# Designing a minibinder against a NUDIX domain-containing protein from Actinomycetota

Target sequence: MHDNTSLHQVMQFLKVHHPVDAREKDSLQQFLEVVPTLVDPCSEEADIRHVTVSAIVVSDEGDAVVLHLHKRLNMWLQPGGHIDVGEDIVAAALREAHEETGLPVRHEREGGVFVHLDVHPGPRGHTHFDVRFVVRAPKVTPTPGVGESPEVRWFSWDEAQAMADAGLIGALQATRSLLGMN

Starting binder: MKVPIPDEAYKLADKVYDKLAELYHAGILTLDEAILKANAFYEAAKKKYGKEGADQLEDAWFNQ

Backbone model:
């Protein structure tokens, strides 16, 4: 098993974490039951049930969030993805956010700012156990990397929540509450 | 190395995945439901063309 100190810390915190809604409550139960049984929980190759990461990219002023458009689905999503071999989940959240937005993203705290989790089906019959961190960036024009969606935008909180699916809406609500941006 | 797959299979995959996206947009399916249905198609493709062929069909749609 690859030693992922940040994942272990998150899993310990999950024992006292209060979910924001019924969906996160169900996801939390699945995290606590399943993730400890996985030999290599961050490895897509080791098990079709595996940990992934997402980033809720918030402006420095706290008034906007970044989403990117999946063109074929015509759906606005948070940045995120799989964890690379040997990569810590806190580092993976920054890497994915930077790759998909081109923004100078950062964690505000050592160990990241955990905000939300979601268990959902992924492609190829996989199940993603997604851990969500809040990261910050100045509100400048995004410049997504080559091969990423070219449509990456800042949205107000109200705009983002109006577009969010059930798997994202809780993360936005929890992030607004954490930052006092209700 | 890519697995040989007939053009008709790519056309069918496009049709299926585009329809699932359309149903999600129309509010008929949730995102989770659309993904689960896409996975049912993936399993059918895996039985016909193997895992690598199914991956090729799915990747072709996502990378357009």
């Amino acid at each position: 098993m690859h030693d992922n100190t940040s994942l272990h810390q998150v899993m310990q915190f999950l024992k006292v974490h209060h979910p924001v809604d019924a969906r996160e409550k169900d996801s939390l139960q699945q995290f606590l039951e399943v993730v400890p049984t996985l030999v290599d929980p961050c490895s897509e190759e080791a098990d079709i049930r595996h940990v992934t990461v997402s980033a809720i990219v918030v402006s420095d002023e706290g008034d906007a969030v970044v989403l990117h458009l999946h063109k074929r689905l015509n759906m606005w999503l948070q940045p995120g993805g799989h964890i690379d071999v040997g990569e810590d989940i806190v580092a993976a959240a920054l890497r994915e956010a930077h790759e998909e937005t081109g923004l100078p993203v950062r964690h505000e705290r050592e160990g990241g700012v955990f905000v939300h989790l979601d268990v959902h089906p992924g492609p190829r019959g996989h199940t993603h156990f997604d851990v969500r961190f809040v990261v910050r960036a100045p509100k400048v024009t995004p410049t997504p990397g080559v091969g990423e969606s070219p449509e990456v935008r800042w949205f107000s909180w109200d705009e983002a929540q109006a577009m969010a699916d059930a798997g994202l809406i809780g993360a936005l609500q929890a992030t607004r509450s954490l930052l006092g941006m209700n | 190395m890519k697995v040989p797959i007939p053009d008709e299979a790519y056309k069918l995959a496009d049709k299926v995945y585009d329809k699932l996206a359309e149903l999600y947009h129309a509010g008929i399916l949730t995102l989770d439901e659309a993904i689960l249905k896409a996975n049912a198609f993936y399993e059918a493709a895996k039985k016909k063309y193997g895992k690598e062929g199914a991956d090729q069909l799915e990747d072709a749609w996502f990378n357009q």

Every structure and binding outcome here comes from computation, with no experimental measurement behind it.

## The target's Gly122–Gly125 backbone

D14L+N39L is predicted to bind far worse than the start, which remains the working design. Binder Asp14 only grazes target Arg72, whereas Asn39, on binder helix 2, hydrogen-bonds to the backbone of target Gly122, Arg124 and Gly125. The variant has no reliable bound structure. Leucine's side chain cannot form those bonds, making N39L the likelier cause, though neither mutation is tested alone.

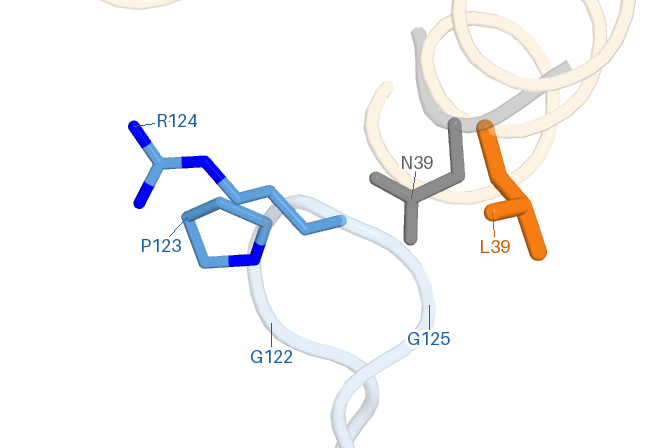
N39L beside target Gly122 through Gly125, with the old side chain gray, the new one orange and target residues blue. Each close-up shows one of several predicted models, with close polar atoms joined by dashes; some don't hold up in repeat predictions, and the text doesn't count them.

N39Y+E58Q scores below the working design and cannot be placed on the target with confidence. Tyrosine is probably too bulky to reproduce the backbone bonds of binder Asn39, while glutamine removes the charge that binder Glu58, on helix 3, pairs with target Arg124. Either loss could matter.

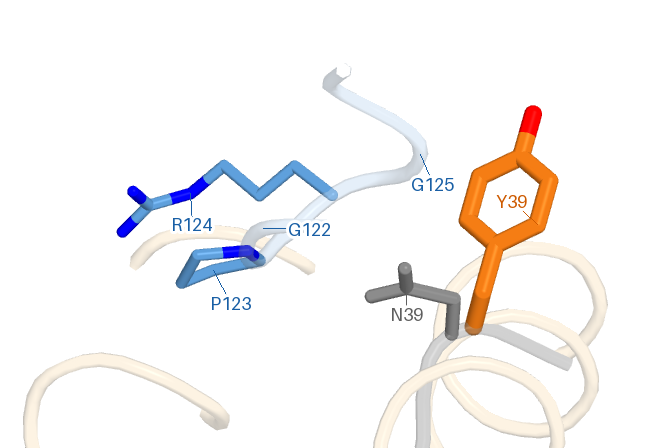
N39Y with target Gly122, Pro123, Arg124 and Gly125.

## Polar contacts around the target's arginines

D18Y+H25M scores about level with the working design and is not kept. On binder helix 1, Tyr18 gives up Asp18's salt bridge to target Arg72 and finds no lasting partner. Binder Met25 still rests against target Asn74 but lacks the histidine's hydrogen bond to its backbone. These polar contacts appear dispensable here.

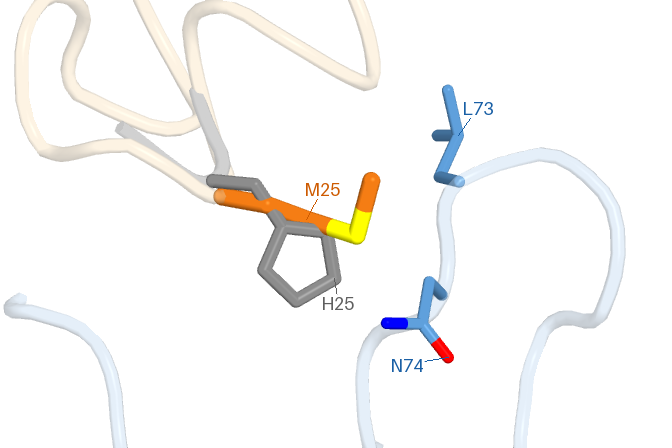
H25M next to target Leu73 and Asn74.

D32Y underperforms by a wide margin in silico. Asp32, on binder helix 2, forms a salt bridge with target Arg23 and lies against target Pro121. With tyrosine there, no dependable binding mode emerges, suggesting that the site needs the negative charge, the small size or both.

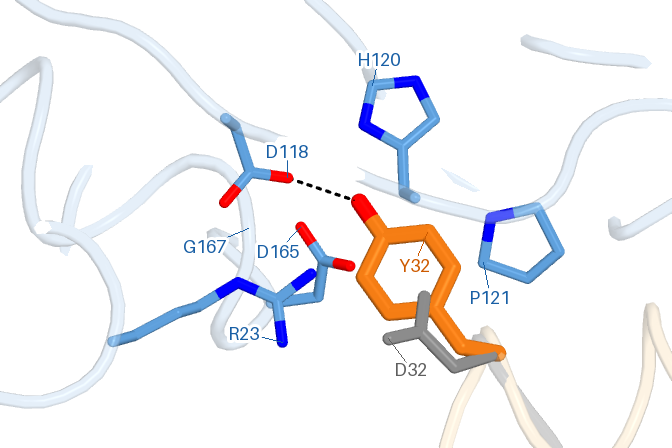
D32Y among target residues including Arg23, His120, Pro121 and Asp165.

D18E+D32P is computed to be highly unfavorable, and the binder's placement is again uncertain. Glutamate preserves the charge that binder Asp18 offers target Arg72. Proline is the stronger suspect, since it cannot pair with target Arg23 and tends to disrupt helices.

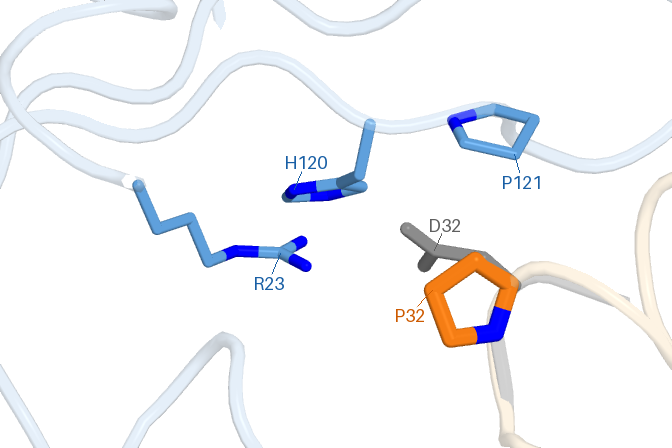
D32P near target Arg23, His120 and Pro121.

D55F leaves predicted binding essentially unchanged, so the start is still the working design. On binder helix 3, Phe55 keeps the packing against target Arg124, but the salt bridges from binder Asp55 and Asp59 to that arginine disappear. New packing may compensate: binder His25 meets target Leu73, and binder Asn39 meets target Arg124.

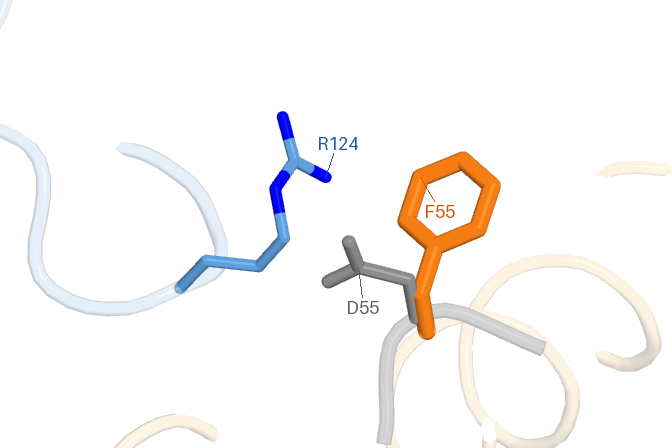
D55F alongside target Arg124.

## The surface around target Leu73, Met75 and Pro121

I35F is predicted to bind far better and enters the working design. Ile35, on binder helix 2, covers target Pro121 and Gly122, and phenylalanine extends that coverage to Pro123. Aromatic rings sit well against proline rings and the exposed backbone of glycine, which plausibly explains the gain.

Nearby, binder Glu58 trades its salt bridge with target Arg124 for a bond to that residue's backbone and packing against Pro123 and Arg124. Binder Asn39 loses its own bond to the Arg124 backbone.

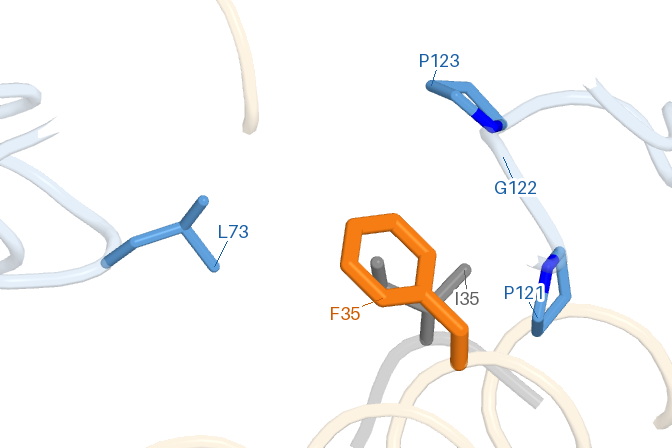
I35F with target Leu73, Pro121, Gly122 and Pro123.

A21V+Y24R outperforms the working design in silico, and both helix 1 mutations carry forward. Binder Val21 brushes target Leu73 as well as Arg72, while binder Arg24 lies against target Met75 as the tyrosine did.

The benefit may come from a small resettling of the interface. Binder Phe35 takes over from Trp61 against target Leu73, and binder Trp61 and Gln64 gain backbone hydrogen bonds with target Arg72 and Lys71, respectively. Some packing on target Asp165 and Arg124 is lost. Neither mutation can be credited separately.

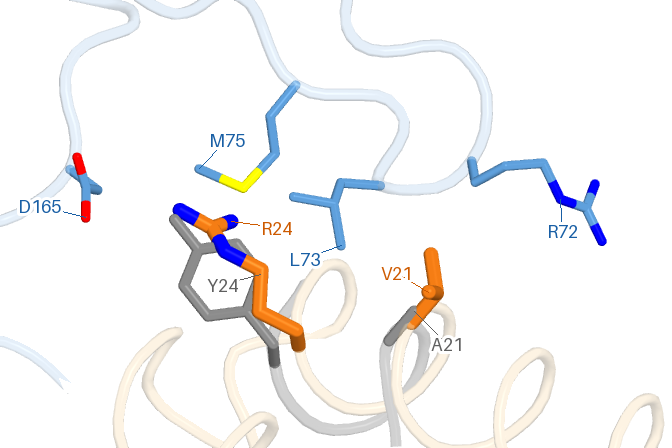
A21V+Y24R near target Arg72, Leu73, Met75 and Asp165.

D32A scores far below the working design, with no trustworthy complex predicted. Alanine is small and comfortable in a helix, so bulk or helix disruption cannot explain all the results at binder position 32. The common thread with tyrosine and proline is the missing carboxylate, which points to the salt bridge with target Arg23 as an anchor.

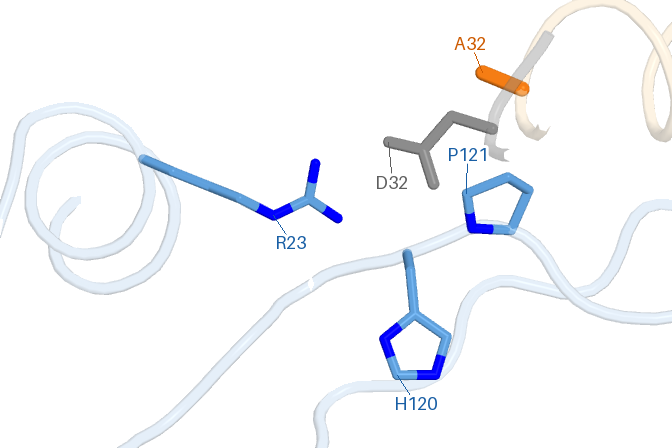
D32A beside target Arg23, His120 and Pro121.

F35L+Q64W is far inferior by the score and yields no convincing bound arrangement. Leucine lacks the flat face that binder Phe35 spreads over target Leu73 and Pro121 through Pro123. Tryptophan may also disturb the binder's tail, where Gln64 contacts target Lys71 and Arg72, so the blame cannot be divided.

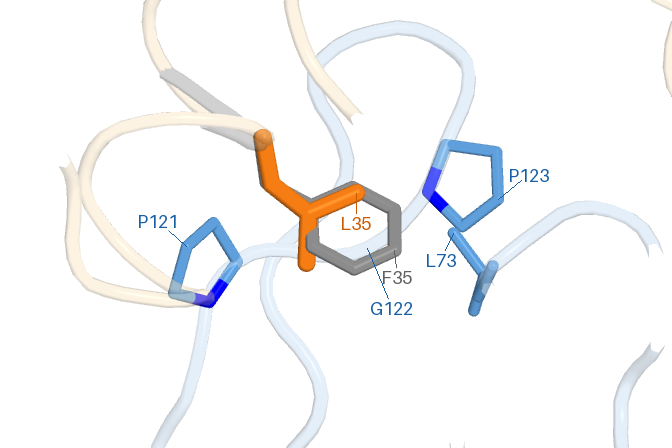
F35L against target Leu73 and Pro121 through Pro123.

## Packing around target Arg72, Pro123 and Arg124

E58L+F62L is computed to be favorable, and both helix 3 mutations join the working design. Binder Leu58 packs against target Arg124, replacing the glutamate's backbone bond there and its contact with target Pro123. At binder position 62, the packing moves from target His70 and Pro123 to Arg72. Elsewhere, binder Leu31 regains target Asp165, and binder Asp55 stops packing against target Arg124.

Arginine has a hydrocarbon stem below its charged tip, which may be why leucines suit these positions. Their individual shares of the gain are not resolved here.

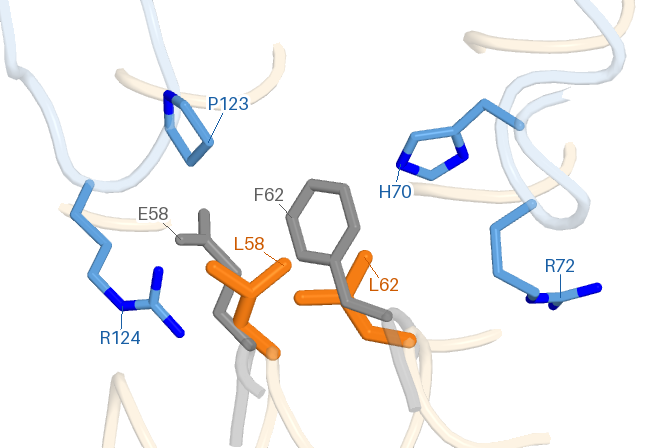
E58L+F62L with target His70, Arg72, Pro123 and Arg124.

V21A+Q64R is predicted to bind worse. Binder Val21 by now packs against target Leu73, and alanine falls short of it. Binder Arg64 shifts the tail's backbone bond from target Lys71 to Arg72 but brings a positive charge close to that arginine. Target Arg72 also loses its salt bridge with binder Asp18 and its contact with binder Leu62. Repulsion and lost packing may both contribute, despite new contacts from binder His25 and Leu31.

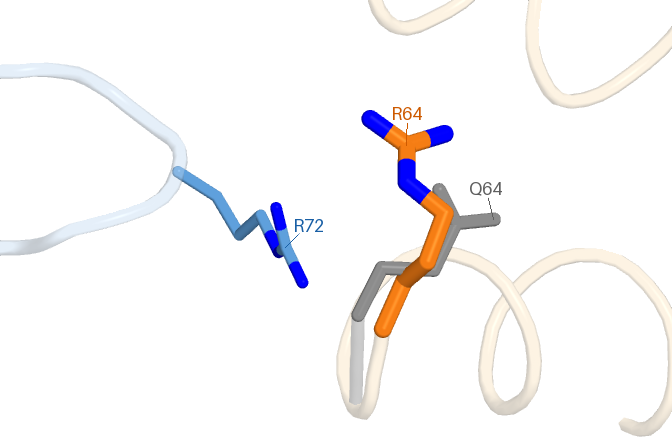
Q64R next to target Arg72.

F35I+L62F, which restores two starting residues, underperforms in silico. Binder Ile35 keeps target Pro121 and Gly122 but misses Leu73 and Pro123, while binder Phe62 leaves target Arg72 for His70. Contacts with target Asp165 and Lys71 also go. This fits the earlier advantage of phenylalanine at position 35 without establishing what position 62 contributes.

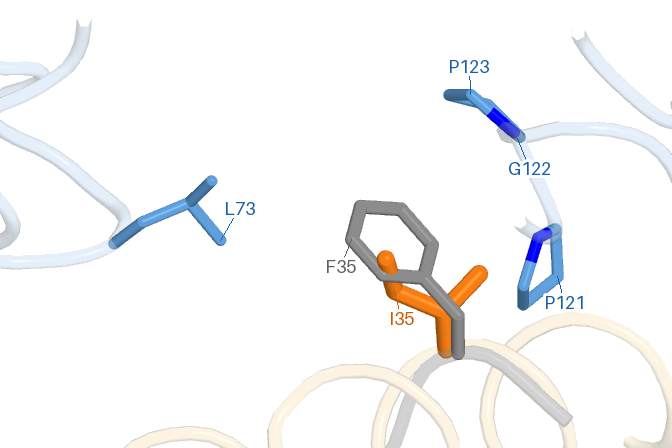
F35I beside target Leu73, Pro121, Gly122 and Pro123.

D55K+L58E scores below the working design. Binder Lys55 touches target Arg124 but cannot form the aspartate's salt bridge, while binder Glu58 makes one in place of the leucine's packing. Binder Leu31 also parts from target Asp165. The new ion pair apparently does not repay the lost contacts and the added positive charge near Arg124.

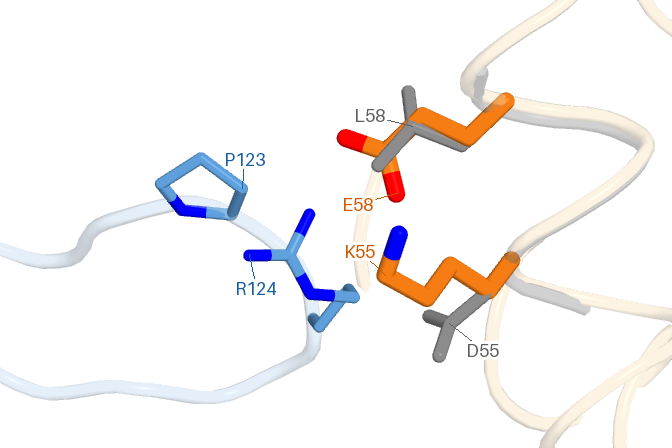
D55K+L58E near target Pro123 and Arg124.

F35I+W61F is computed to be unfavorable. Isoleucine at binder position 35 again fails to reach target Leu73 and Pro123. On helix 3, binder Phe61 retains the tryptophan's packing and backbone bond with target Arg72, but binder Leu62 loses contact with that arginine. Both mutations shrink a side chain, and both may carry a cost.

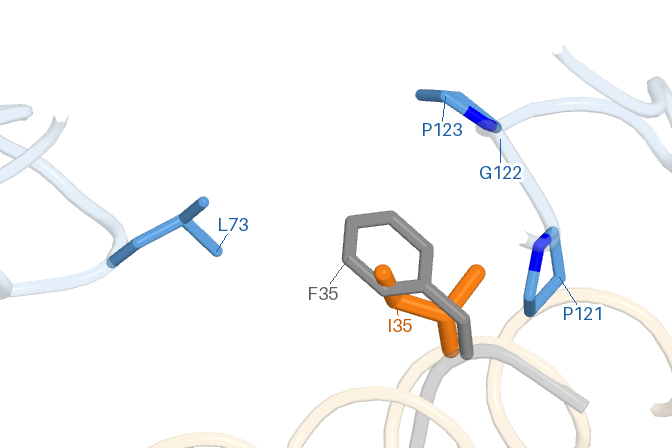
F35I with target Leu73 and the Pro121–Pro123 stretch.

L58H is inferior by the score. Binder His58 still lies against target Arg124 and even adds a hydrogen bond to it, so the contacts do not explain the decline. One possibility is that stripping water from the polar ring costs more than the bond returns.

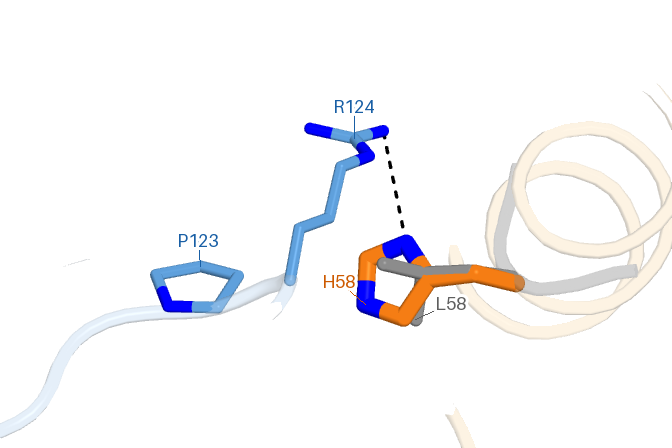
L58H alongside target Pro123 and Arg124.

W61F alone is predicted to bind worse. Binder position 61 keeps the same kinds of contact with target Arg72, but binder Leu62 again separates from that arginine, and binder Gln64 loses its backbone bond with target Lys71. The larger tryptophan ring may help hold the end of the binder in position.

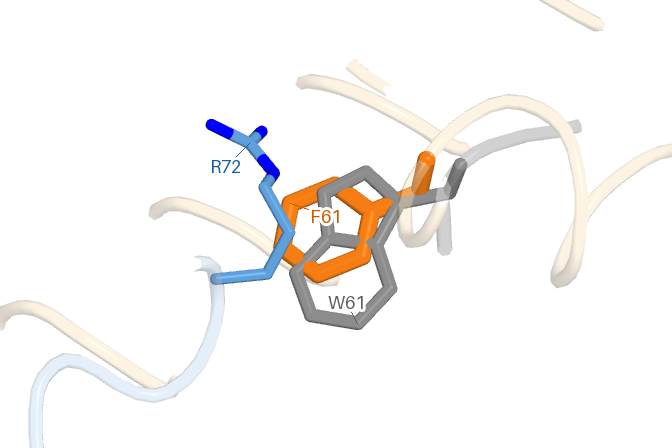
W61F beside target Arg72.

W61Y+L62I underperforms the working design in silico. Binder Tyr61 packs against target Arg72 without the backbone bond, while binder Ile62 makes such a bond but loses the packing. Binder Asp18, Val21 and Leu31 lose their contacts with target Arg72, Leu73 and Asp165, respectively. New contacts from binder His25 to the target's Arg72 backbone and from binder Leu31 to target Leu73 seem insufficient to compensate.

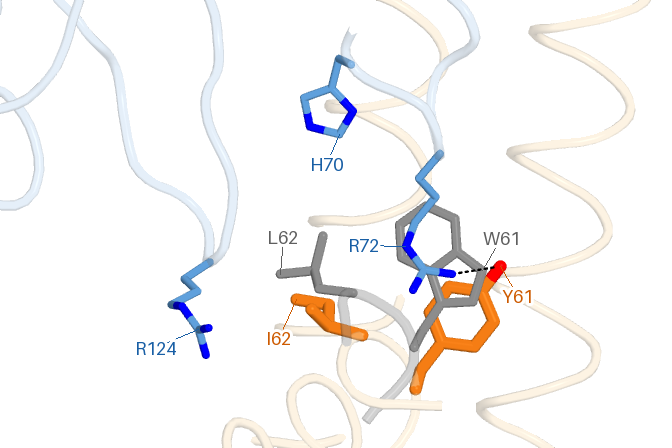
W61Y+L62I with target His70, Arg72 and Arg124.

## The whole interface

The best design overall carries A21V+Y24R+I35F+E58L+F62L. It is predicted to bind far better than the start, with a confidently modelled interface.

Final binder: MKVPIPDEAYKLADKVYDKLVELRHAGILTLDEAFLKANAFYEAAKKKYGKEGADQLLDAWLNQ

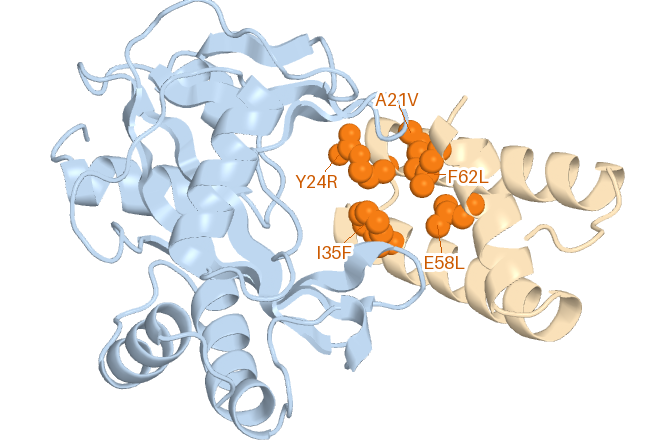
The final complex, with the target pale blue, the binder pale orange and side chains that differ from the start as orange spheres.

The predictions favor a binder anchored through helix 2. The clearest preferences are aspartate at binder position 32, paired with target Arg23, and phenylalanine at 35, covering target Leu73 and Pro121 through Pro123. Binder Asn39 appears well suited to bonding with the neighboring target backbone, although that evidence comes only from double mutants.

Around target Arg72 and Arg124, the predictions favor nonpolar packing alongside salt bridges: tryptophan at binder position 61, leucine at 58 and, less certainly, leucine at 62. Binder Val21 and Arg24, facing target Leu73 and Met75, are supported as a pair. The salt bridges from binder Asp18, Asp55 and Asp59 look more negotiable, at least in the starting design.

The models argue against removing the acid at binder position 32, shrinking the rings at 35 or 61, or putting histidine at 58. More tentatively, they disfavor replacing Asn39 or placing positive charge at binder positions 55 and 64, next to the target's arginines.